# Reshaping an Antibody Against a Ribosomal Subunit Interface Protein

The target is a ribosomal subunit interface protein from Bacteria candidate phyla.

Target sequence: MEKNITLKEVTITPTRRERIEKKIDKLEKFFDNIISVNVLLEKDNTRYIAEIRTHLGHKTITAKKQAYNLSAAIDNVYKKIKREISEYKTRIRKK

Starting antibody, each chain numbered straight through from its first residue: VH: QVQLVESGGGVVQPGRSLRLSCAASGFTISTYGMHWVRQAPGKGLEWVAVMSGIRGNTDYVDSVKGRFTISRDNSKNTLYLQMNRLRAEDTAVYYCARTDPQSFPSRRFRQNTEIYVWGQGTTVTVSS VL: DIQMTQSPSSLSASVGDRVTITCRASQGISNSLGWYQQKPGKAPKRLIYAASFLESGVPSRFSGSGSGTEFTLTISSVQPEDFVTYYCLQANSGRYTFGGGTKVEIK

Predicted starting complex, target first:
């Protein structure tokens, strides 16, 4: 699985970055055949925006959330992307 | 307000030296990838040099390696390009440029480092 | 170094046309690609980063796609201000390489 992160107007410590990346890596434990994960972390004035794009072969699934702190934005976007991948995988199994 | 202002361009003879400066405001240059990019008259963009954020690692396009030196003075929040042994083919507008913020490398994820903020450029003309 | 082949070098379009510009990398660069717009006499401006992320304040008619070696910038309905020059930039660690540029001209 290819894994990329972009920091847009956000500065984070190496320790905080590692914790964030470790959380997002959990997607591989729940779902097979994720080809790539692209993470965008952005600060826009007082809000943090977190976006995850996952490439699953012929399907790309994107989730985006914002919050007043970075951890909350990440938790929210992780929950959303996990749900959307799960729903997609369930749908294609019901053929 | 994030801004990059280049200076130090001019007209010089081949074999001479120039030092370009890039004054940065609105951010601390040591947490960003800093670049020099040039554009010869009527030509496309050419990447010249980079200084990475916190660690300050440098690299250069082969045509300037050994002649050009990128450096910074963090106390003045200023990036420099020392250009020695100038040639006619070095004639260009020189842009200072900055990436998005950088963190220390991670083994888990690759970090995207595309150039984002540009100065307006300073012109260097090398002619006899 | 990674070579970037940008095509076409120029194209003509009418207002409202869909415009597609392609960059091909000589080796895999993941999504480490930016798209830039340059108006005459001005510094470049980033439109797209990480191959597909739209920069804040850039109109939604611009989009980017691709990964690995093949990348596309699309303008869904070209506007009068879009008849300028575009570049791709690979940023896959170490050294950086611009594509040769694409001039979009009014037909």
């Amino acid at each position: 699985m290819e894994k990329n992160i972009t920091l847009k107007e956000v500065t984070i410590t190496p320790t905080r970055r590692e914790r964030i990346e470790k959380k997002i890596d959990k997607l591989e434990k729940f779902f097979d055949n994720i080809i790539s994960v692209n993470v965008l972390l952005e600060k826009d004035n007082t809000r943090y925006i977190a976006e995850i794009r996952t490439h699953l072969g012929h399907k790309t699934i994107t989730a985006k959330k914002q919050a007043y702190n970075l951890s909350a934005a990440i938790d929210n976007v992780y929950k959303k992307i996990k749900r959307e991948i799960s729903e997609y995988k369930t749908r294609i199994r019901k053929k | 307000q994030v801004q990059l202002v280049e200076s130090g361009g001019g007209v010089v003879q081949p074999g001479r030296s120039l030092r370009l400066s890039c004054a940065a405001s609105g951010f601390t240059i040591s947490t960003y990838g800093m670049h020099w990019v040039r554009q010869a008259p009527g030509k496309g963009l050419e990447w010249v040099a980079v200084m990475s954020g916190i660690r300050g690692n440098t690299d250069y396009v082969d045509s300037v390696k050994g002649r050009f030196t990128i450096s910074r003075d963090n106390s003045k929040n200023t990036l420099y390009l020392q250009m020695n042994r100038l040639r006619a083919e070095d004639t260009a507008v020189y842009y200072c440029a900055r990436t998005d913020p950088q963190s220390f490398p991670s083994r888990r994820f690759r970090q995207n480092t595309e150039i984002y903020v540009w100065g307006q450029g300073t012109t260097v003309t090398v002619s006899s | 170094d990674i070579q970037m082949t940008q095509s076409p070098s120029s194209l003509s379009a009418s207002v409202g046309d869909r415009v597609t510009i392609t960059c091909r990398a000589s080796q895999g660069i993941s999504n480490s690609l930016g798209w830039y717009q340059q108006k005459p006499g001005k510094a470049p401006k980033r439109l797209i980063y990480a191959a597909s992320f739209l920069e804040s304040g850039v109109p939604s008619r611009f989009s980017g796609s691709g990964s690995g070696t093949e990348f596309t910038l699309t303008i869904s309905s070209v506007q009068p201000e879009d008849f300028v020059t575009y570049y791709c930039l690979q940023a896959n660690s170490g050294r950086y390489t611009f594509g040769g540029g694409t001039k979009v001209e009014i037909k």

Every structure and every verdict on binding in this talk comes from computation, not from a measurement.

## Heavy N112W

We begin in CDR-H3, the third loop of the heavy chain. Heavy Asn112 shares a backbone-to-backbone hydrogen bond with target Ile5 and has another hydrogen bond to target Thr6. The mutation puts a large aromatic ring in place of this small polar side chain.

The mutant is expected to be a weaker binder, so the starting antibody remains the best design so far. The model gives no trustworthy placement for Trp112, so there are no new contacts to read. Tryptophan's bulk probably suits this spot poorly.

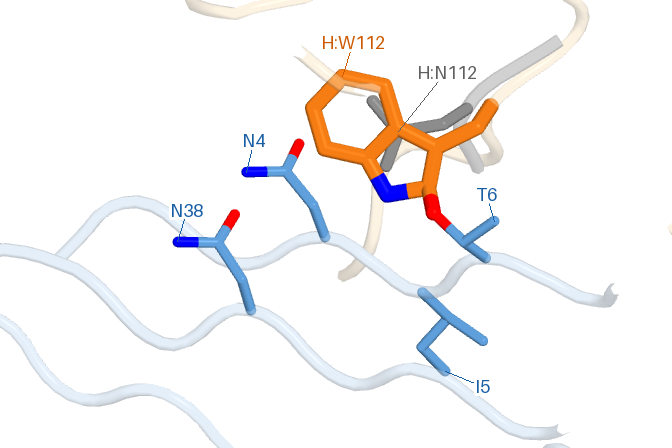
Close-up of heavy N112W with target residues Asn4, Ile5, Thr6 and Asn38; the old side chain is gray, the new one orange and the target blue. Here and below, any dashes link polar atoms that lie close in one sampled model; some don't hold up in repeat predictions, and the text doesn't count them.

## Heavy R108F

In the same loop, heavy Arg108 forms a salt bridge with target Asp25 and packs against Glu21 and Lys22. It also sits near the positive charge of Lys22. Phenylalanine keeps some size and drops the charge.

The modelled interface deteriorates, and the mutation is not kept. Again the new side chain has no reliable placement. A likely reason is that phenylalanine cannot replace the salt bridge to Asp25.

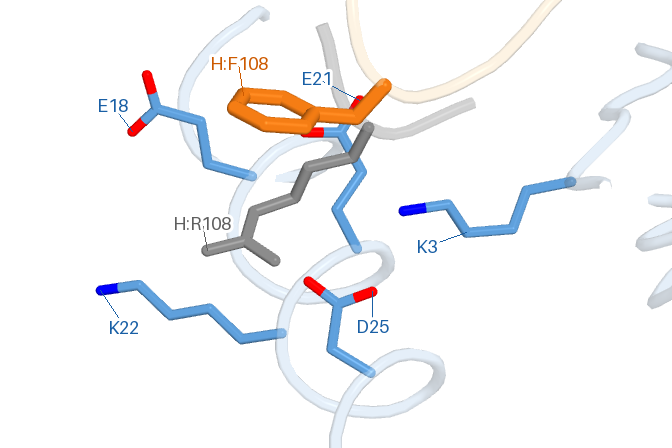
Close-up of heavy R108F with target residues Lys3, Glu18, Glu21, Lys22 and Asp25.

## Heavy R108E

Here is the same position with the charge reversed. Arg108 still has its salt bridge to target Asp25 and its awkward neighbor Lys22. A glutamate might welcome the lysine, but it also has to live beside Glu21 and Asp25.

This mutation is predicted to be harmful, and Arg108 stays. The position of Glu108 is too uncertain to interpret. The inference is simple: a negative side chain loses the attraction to Asp25 and probably meets repulsion instead.

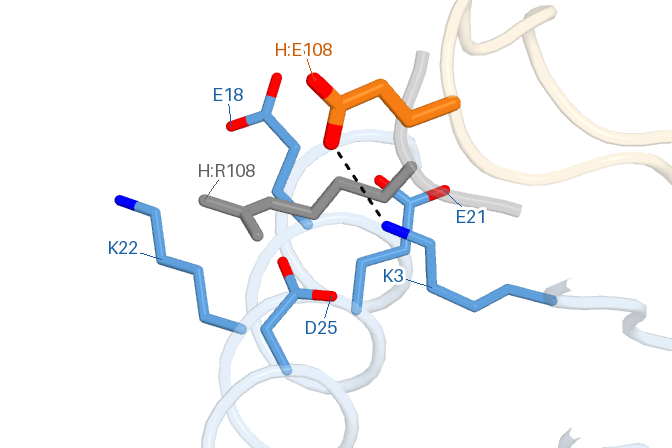
Close-up of heavy R108E with target residues Lys3, Glu18, Glu21, Lys22 and Asp25.

## Light F53Y

We move to CDR-L2, the second loop of the light chain. Light Phe53 packs on target Asn38, Leu40, Glu51 and Arg53. Tyrosine keeps the ring and adds a hydroxyl.

The mutant is expected to be a stronger binder, and it becomes the best design so far. Tyr53 still packs on Asn38, Leu40 and Arg53, though no longer on Glu51. The contacts alone don't explain the gain; perhaps the hydroxyl suits these mostly polar surroundings.

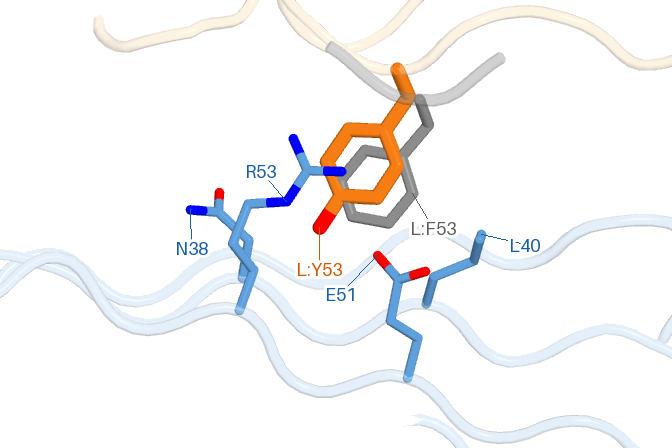
Close-up of light F53Y with target residues Asn38, Leu40, Glu51 and Arg53.

## Heavy S103G

With light Tyr53 in place, we return to CDR-H3. Heavy Ser103 hydrogen-bonds to target Arg17. Glycine has no side chain with which to do that.

The mutation is predicted to be harmless, neither better nor worse, and it is not carried forward. Gly103 makes only slight contact with Leu7 and Arg17. Nearby, heavy Phe109 loses its backbone hydrogen bond to Arg17 but packs on Val39, while heavy Arg110 gains a hydrogen bond to Asn4. The serine's hydrogen bond seems dispensable, perhaps because these changes offset one another.

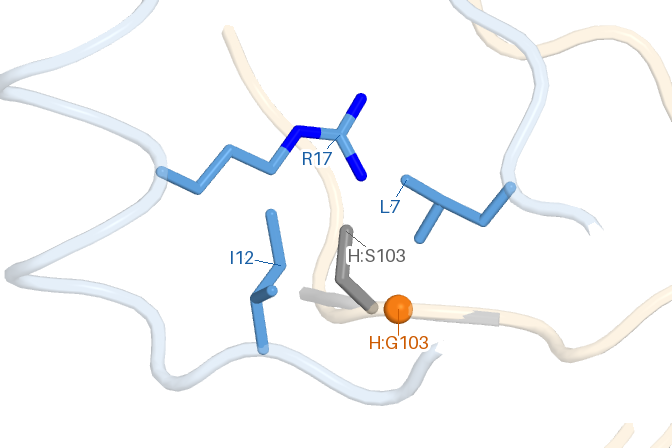
Close-up of heavy S103G with target residues Leu7, Ile12 and Arg17.

## Light S30R

Light Ser30, in CDR-L1, hydrogen-bonds to target Glu2 in the best design so far. The mutation swaps a short polar side chain for a long, positively charged one.

The modelled interface improves, and light Arg30 joins Tyr53 in the best design so far. Arg30 packs on Glu2. In the heavy chain, Pro101 now packs on Glu9, Phe109 on Val39 and Gln111 on Leu7. Opposite charges on Arg30 and Glu2 are a plausible source of the gain.

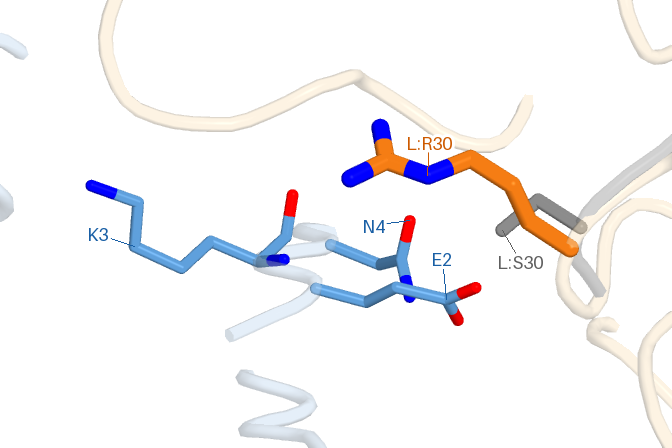
Close-up of light S30R with target residues Glu2, Lys3 and Asn4.

## Light Y49W

Light Tyr49 is a framework residue, outside the CDR loops, yet it packs on target Thr6, Lys8 and Leu40. Tryptophan is also aromatic, and larger.

This mutant is expected to be a much weaker binder, and Tyr49 stays. Trp49 touches the same three residues, so its own contacts don't explain the drop. Elsewhere, heavy Phe109 loses Val39 and heavy Gln111 loses Leu7, while heavy Asn112 packs on Thr6. The extra bulk may disturb the fit around it.

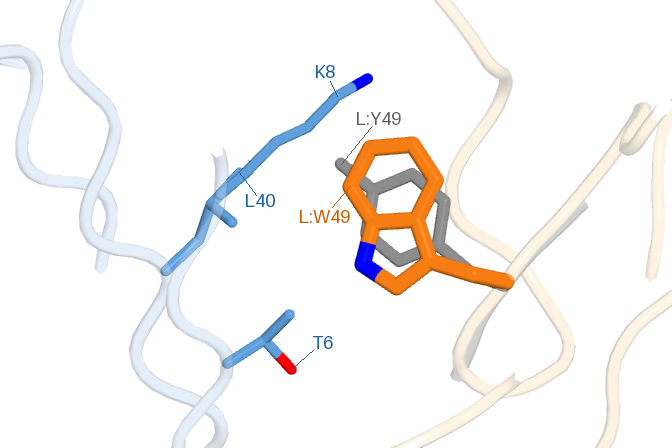
Close-up of light Y49W with target residues Thr6, Lys8 and Leu40.

## Light R30G

Position 30 of the light chain comes up again, now as arginine packing on target Glu2. Glycine removes both the reach and the charge.

The mutation is predicted to be harmful, so Arg30 remains. Gly30 scarcely meets Glu2. Heavy Arg110 does form a salt bridge with Glu2, heavy Pro101 packs on Thr11, and light Tyr53 hydrogen-bonds to Glu51. Against that, heavy Arg108 loses its packing on Lys22 and heavy Phe109 its packing on Val39. Losing a positive side chain beside Glu2 is the likely cost.

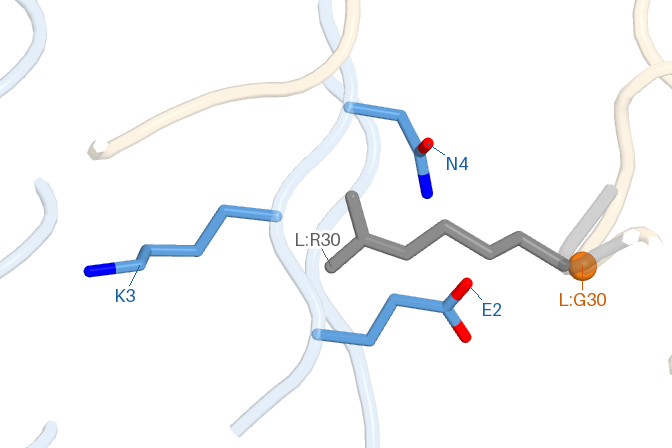
Close-up of light R30G with target residues Glu2, Lys3 and Asn4.

## Heavy R110S

Heavy Arg110, in CDR-H3, holds the target through backbone-to-backbone hydrogen bonds with Lys3 and Ile5. What happens if only its side chain shrinks?

The modelled interface deteriorates, and the best design so far is unchanged. Both backbone pairings survive, and Ser110 adds a hydrogen bond to Asn4. However, heavy Gln111 no longer packs on Ile5 or Leu7, and heavy Phe109 loses Val39. This lost packing probably outweighs the new bond.

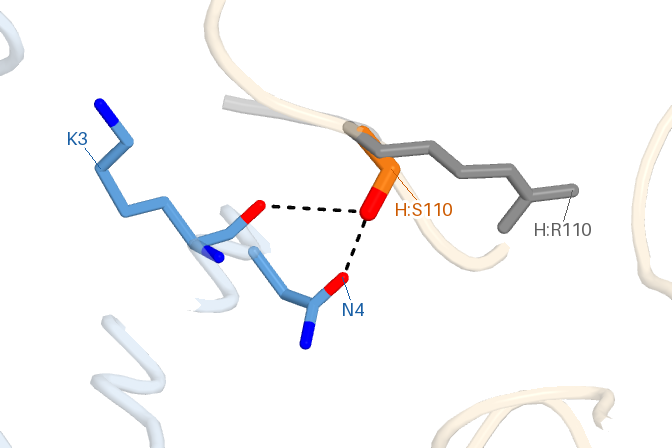
Close-up of heavy R110S with target residues Lys3 and Asn4.

## Light A50T

Light Ala50, in CDR-L2, only grazes target Thr6. Threonine is slightly larger and can hydrogen-bond through its side chain.

The mutant is expected to be a weaker binder, and Ala50 stays. Thr50 does hydrogen-bond to Thr6. Heavy Pro101 packs on Leu7, and heavy Tyr116 both packs on and hydrogen-bonds to Lys8. Meanwhile, heavy Arg108 loses its packing on Lys22, and heavy Phe109 loses Val39. The added size may be unwelcome here, though the mixed contacts leave that uncertain.

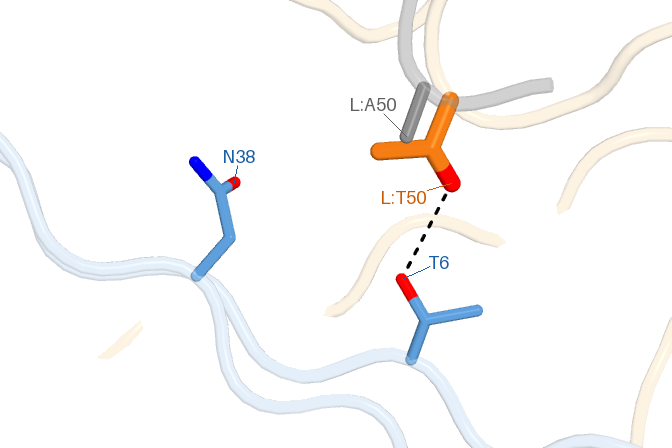
Close-up of light A50T with target residues Thr6 and Asn38.

## Heavy S103Y

Back at heavy position 103, Ser103 still hydrogen-bonds to target Arg17. This time the replacement is a large aromatic residue.

The mutation is predicted to be harmful and goes no further. Tyr103 packs on Ile5, Leu7, Ile12 and Arg17, a longer list than serine had. In exchange, heavy Arg108 stops packing on Lys22, and heavy Phe109 loses its backbone hydrogen bond to Arg17. Since glycine was harmless here, tyrosine's size is the likelier problem than the loss of serine's own bond.

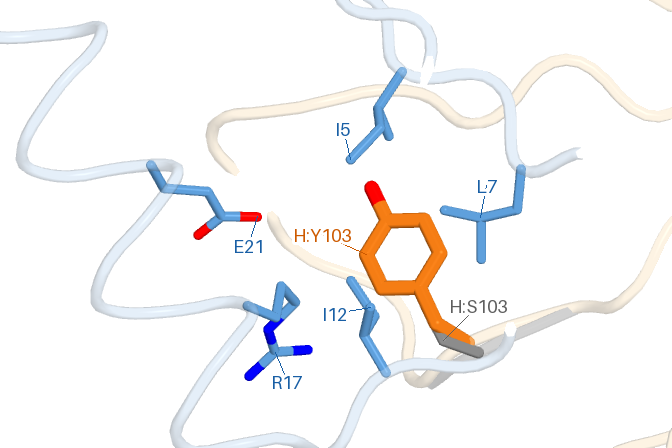
Close-up of heavy S103Y with target residues Ile5, Leu7, Ile12, Arg17 and Glu21.

## Heavy D100L

Heavy Asp100, also in CDR-H3, makes only light contact with target Thr6, Leu7 and Lys8. Leucine trades its negative charge for a greasy side chain.

The modelled interface deteriorates badly, and Asp100 stays. Leu100 packs on Lys8, but heavy Arg108 loses its packing on Lys22 and heavy Phe109 loses Val39. Removing a negative charge near Lys8 is one plausible reason.

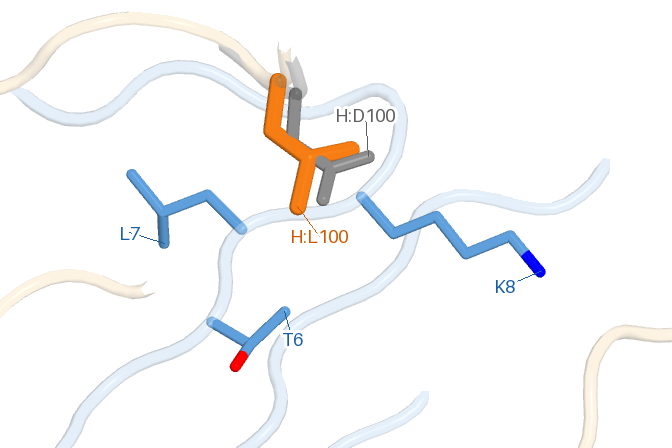
Close-up of heavy D100L with target residues Thr6, Leu7 and Lys8.

## Light Y49Q

Light Tyr49 returns, still packing on target Thr6, Lys8 and Leu40. Glutamine is polar and has no ring.

This mutant, too, is expected to be a weaker binder, and the tyrosine is retained. Gln49 keeps Thr6 and Lys8 but loses Leu40. Light Asn31 also loses its packing and hydrogen bond to Asn4, and heavy Phe109 loses Val39. Several new heavy-chain contacts appear: Asp100 on Leu7, Asn112 on Thr6 and Tyr116 on Glu9. A polar chain is probably a poor substitute for an aromatic ring against Leu40.

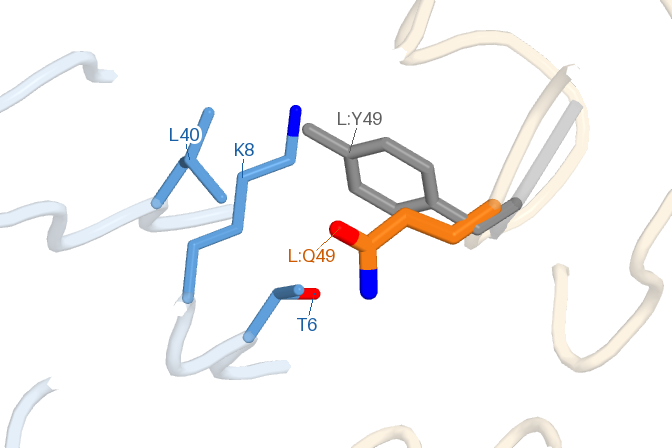
Close-up of light Y49Q with target residues Thr6, Lys8 and Leu40.

## Heavy F109V

Heavy Phe109 has the broadest reach in CDR-H3. It packs on target Lys3, Asn4, Ile5, Glu21, Ile24 and Val39, and its backbone hydrogen-bonds to Arg17. Valine stays nonpolar but is much smaller.

The mutation is predicted to be harmful, so Phe109 remains. Val109 keeps everything except Val39. Around it, heavy Arg108 gains a salt bridge with Glu21 but loses its packing on Lys22, and light Asn31 loses its hydrogen bond to Asn4. Valine is probably too small to fill the space.

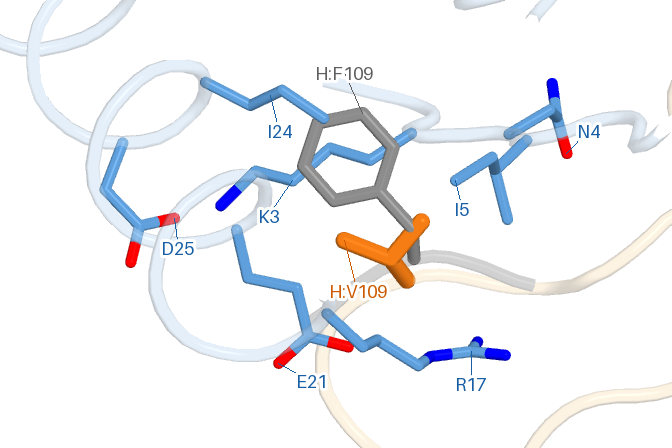
Close-up of heavy F109V with target residues Lys3, Asn4, Ile5, Arg17, Glu21, Ile24 and Asp25.

## Heavy F109H

The same phenylalanine, with the same wide set of contacts, now gives way to histidine: still a ring, but a polar one.

The mutant is expected to be a far weaker binder, and it is set aside. His109 packs only on Lys3, Ile5 and Glu21, though the backbone hydrogen bond to Arg17 persists. Contact with Asn4, Ile24 and Val39 is gone, and heavy Arg108 no longer packs on Lys22. A polar ring likely sits poorly against nonpolar Ile24 and Val39.

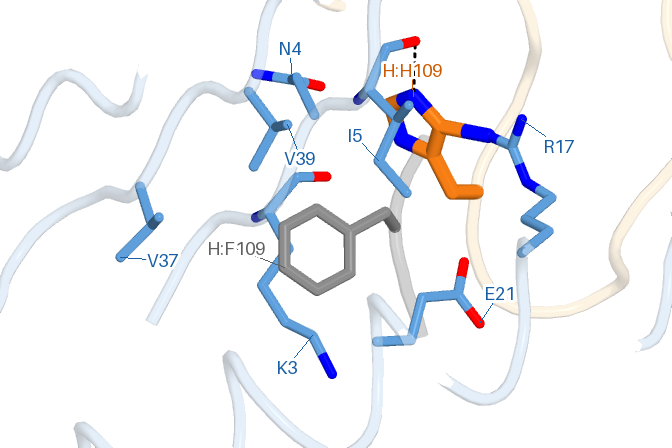
Close-up of heavy F109H with target residues Lys3, Asn4, Ile5, Arg17, Glu21, Val37 and Val39.

## Heavy F109M

One more replacement for heavy Phe109: methionine, which has no ring but is long and nonpolar.

Here the prediction is harmless, with binding about level, and the best design so far keeps its phenylalanine. Met109 preserves every one of Phe109's contacts, including the backbone hydrogen bond. Light Tyr53 gains a hydrogen bond to Glu51, while heavy Arg98 loses its salt bridge with Glu9 and heavy Pro101 its packing there. Size and a nonpolar character seem to matter more than the ring itself.

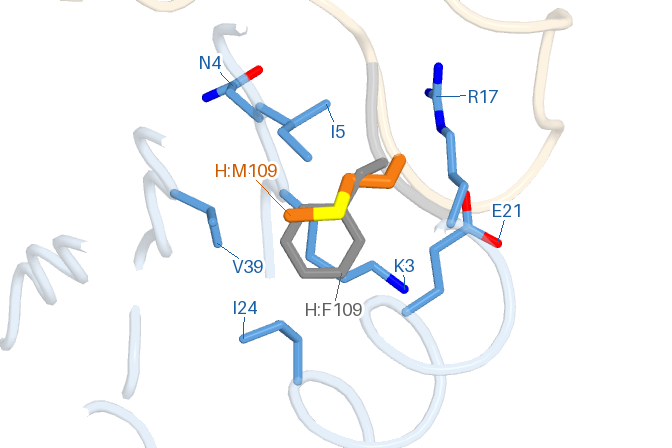
Close-up of heavy F109M with target residues Lys3, Asn4, Ile5, Arg17, Glu21, Ile24 and Val39.

## Light S52F

Light Ser52, in CDR-L2 next to Tyr53, hydrogen-bonds to target Arg53. Phenylalanine gives up that bond and offers a broad aromatic surface.

The modelled interface improves, and light Phe52 joins Arg30 and Tyr53 in the best design so far. Phe52 packs on Asn38 and Arg53, while light Tyr53 lets go of Arg53. Heavy Ser103 now packs on Arg17 instead of hydrogen-bonding to it, and heavy Tyr116 packs on Lys8. An aromatic ring against the arginine side chain is a reasonable explanation.

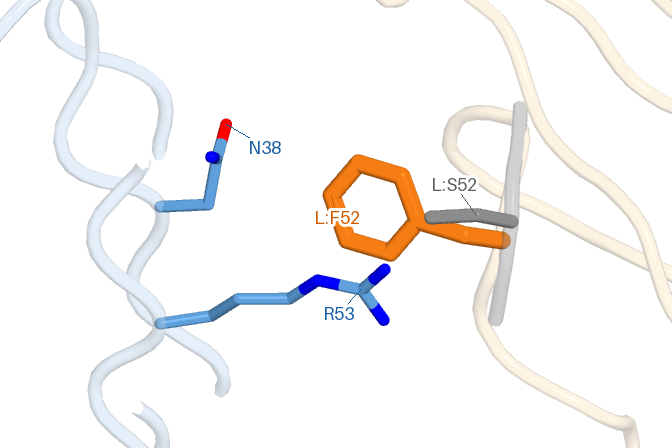
Close-up of light S52F with target residues Asn38 and Arg53.

## Heavy S106N

Heavy Ser106, in CDR-H3, hydrogen-bonds to target Glu21. Asparagine is also polar, and a little larger.

The mutation is predicted to be harmful, and Ser106 stays. Asn106 keeps the hydrogen bond to Glu21, and heavy Ser103 regains one to Arg17, while heavy Gln111 loses its packing on Leu7. The contacts don't clearly account for the result; the extra size may be a burden.

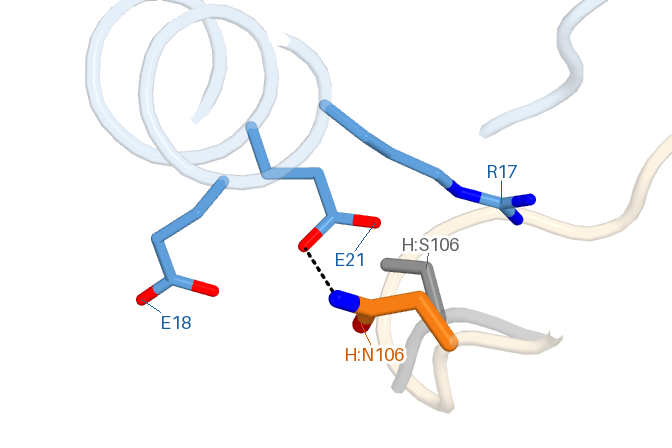
Close-up of heavy S106N with target residues Arg17, Glu18 and Glu21.

## The Design That Emerges

The overall best design carries three light-chain mutations, S30R/S52F/F53Y, on an unchanged heavy chain. It is expected to be a far stronger binder than the starting antibody. In its final model, light Arg30 packs on target Glu2 and hydrogen-bonds to Asn4 and to the backbone of Lys3.

Final antibody: VH: QVQLVESGGGVVQPGRSLRLSCAASGFTISTYGMHWVRQAPGKGLEWVAVMSGIRGNTDYVDSVKGRFTISRDNSKNTLYLQMNRLRAEDTAVYYCARTDPQSFPSRRFRQNTEIYVWGQGTTVTVSS VL: DIQMTQSPSSLSASVGDRVTITCRASQGIRNSLGWYQQKPGKAPKRLIYAAFYLESGVPSRFSGSGSGTEFTLTISSVQPEDFVTYYCLQANSGRYTFGGGTKVEIK

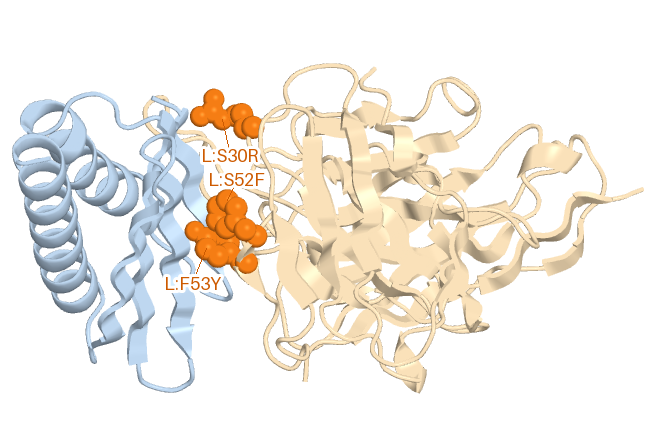
The whole final complex, with the target pale blue, the binder pale orange and the side chains that differ from the start shown as orange spheres.

## What This Target Wants From a Binder

The predictions favor a CDR-H3 that keeps its character. At heavy 109, they favor a large nonpolar side chain against target Ile5, Ile24 and Val39: phenylalanine or methionine, not small valine or polar histidine. At heavy 108, they favor a positive charge facing Asp25; neither an aromatic nor a negative residue replaces it.

Heavy 103 tolerates serine or glycine but not bulky tyrosine. Heavy Asn112, Arg110, Ser106 and Asp100 are each best left alone, though only one replacement was tried at each, so the reasons remain tentative.

On the light chain, position 30 favors a long positive side chain near Glu2; both serine and glycine fare worse. Position 52 favors an aromatic ring over serine, beside Asn38 and Arg53. Position 53 favors tyrosine over phenylalanine, for reasons the contacts leave open. Tyr49 looks finely matched to Thr6, Lys8 and Leu40, since both a larger ring and a polar chain are predicted to hurt. Ala50 is better left small.

The main things to avoid are lost charge pairing, polar groups against the nonpolar patch, and bulk where the fit is already close. A new contact is not proof of progress either: several mutants gain hydrogen bonds or packing and are still predicted to bind less well.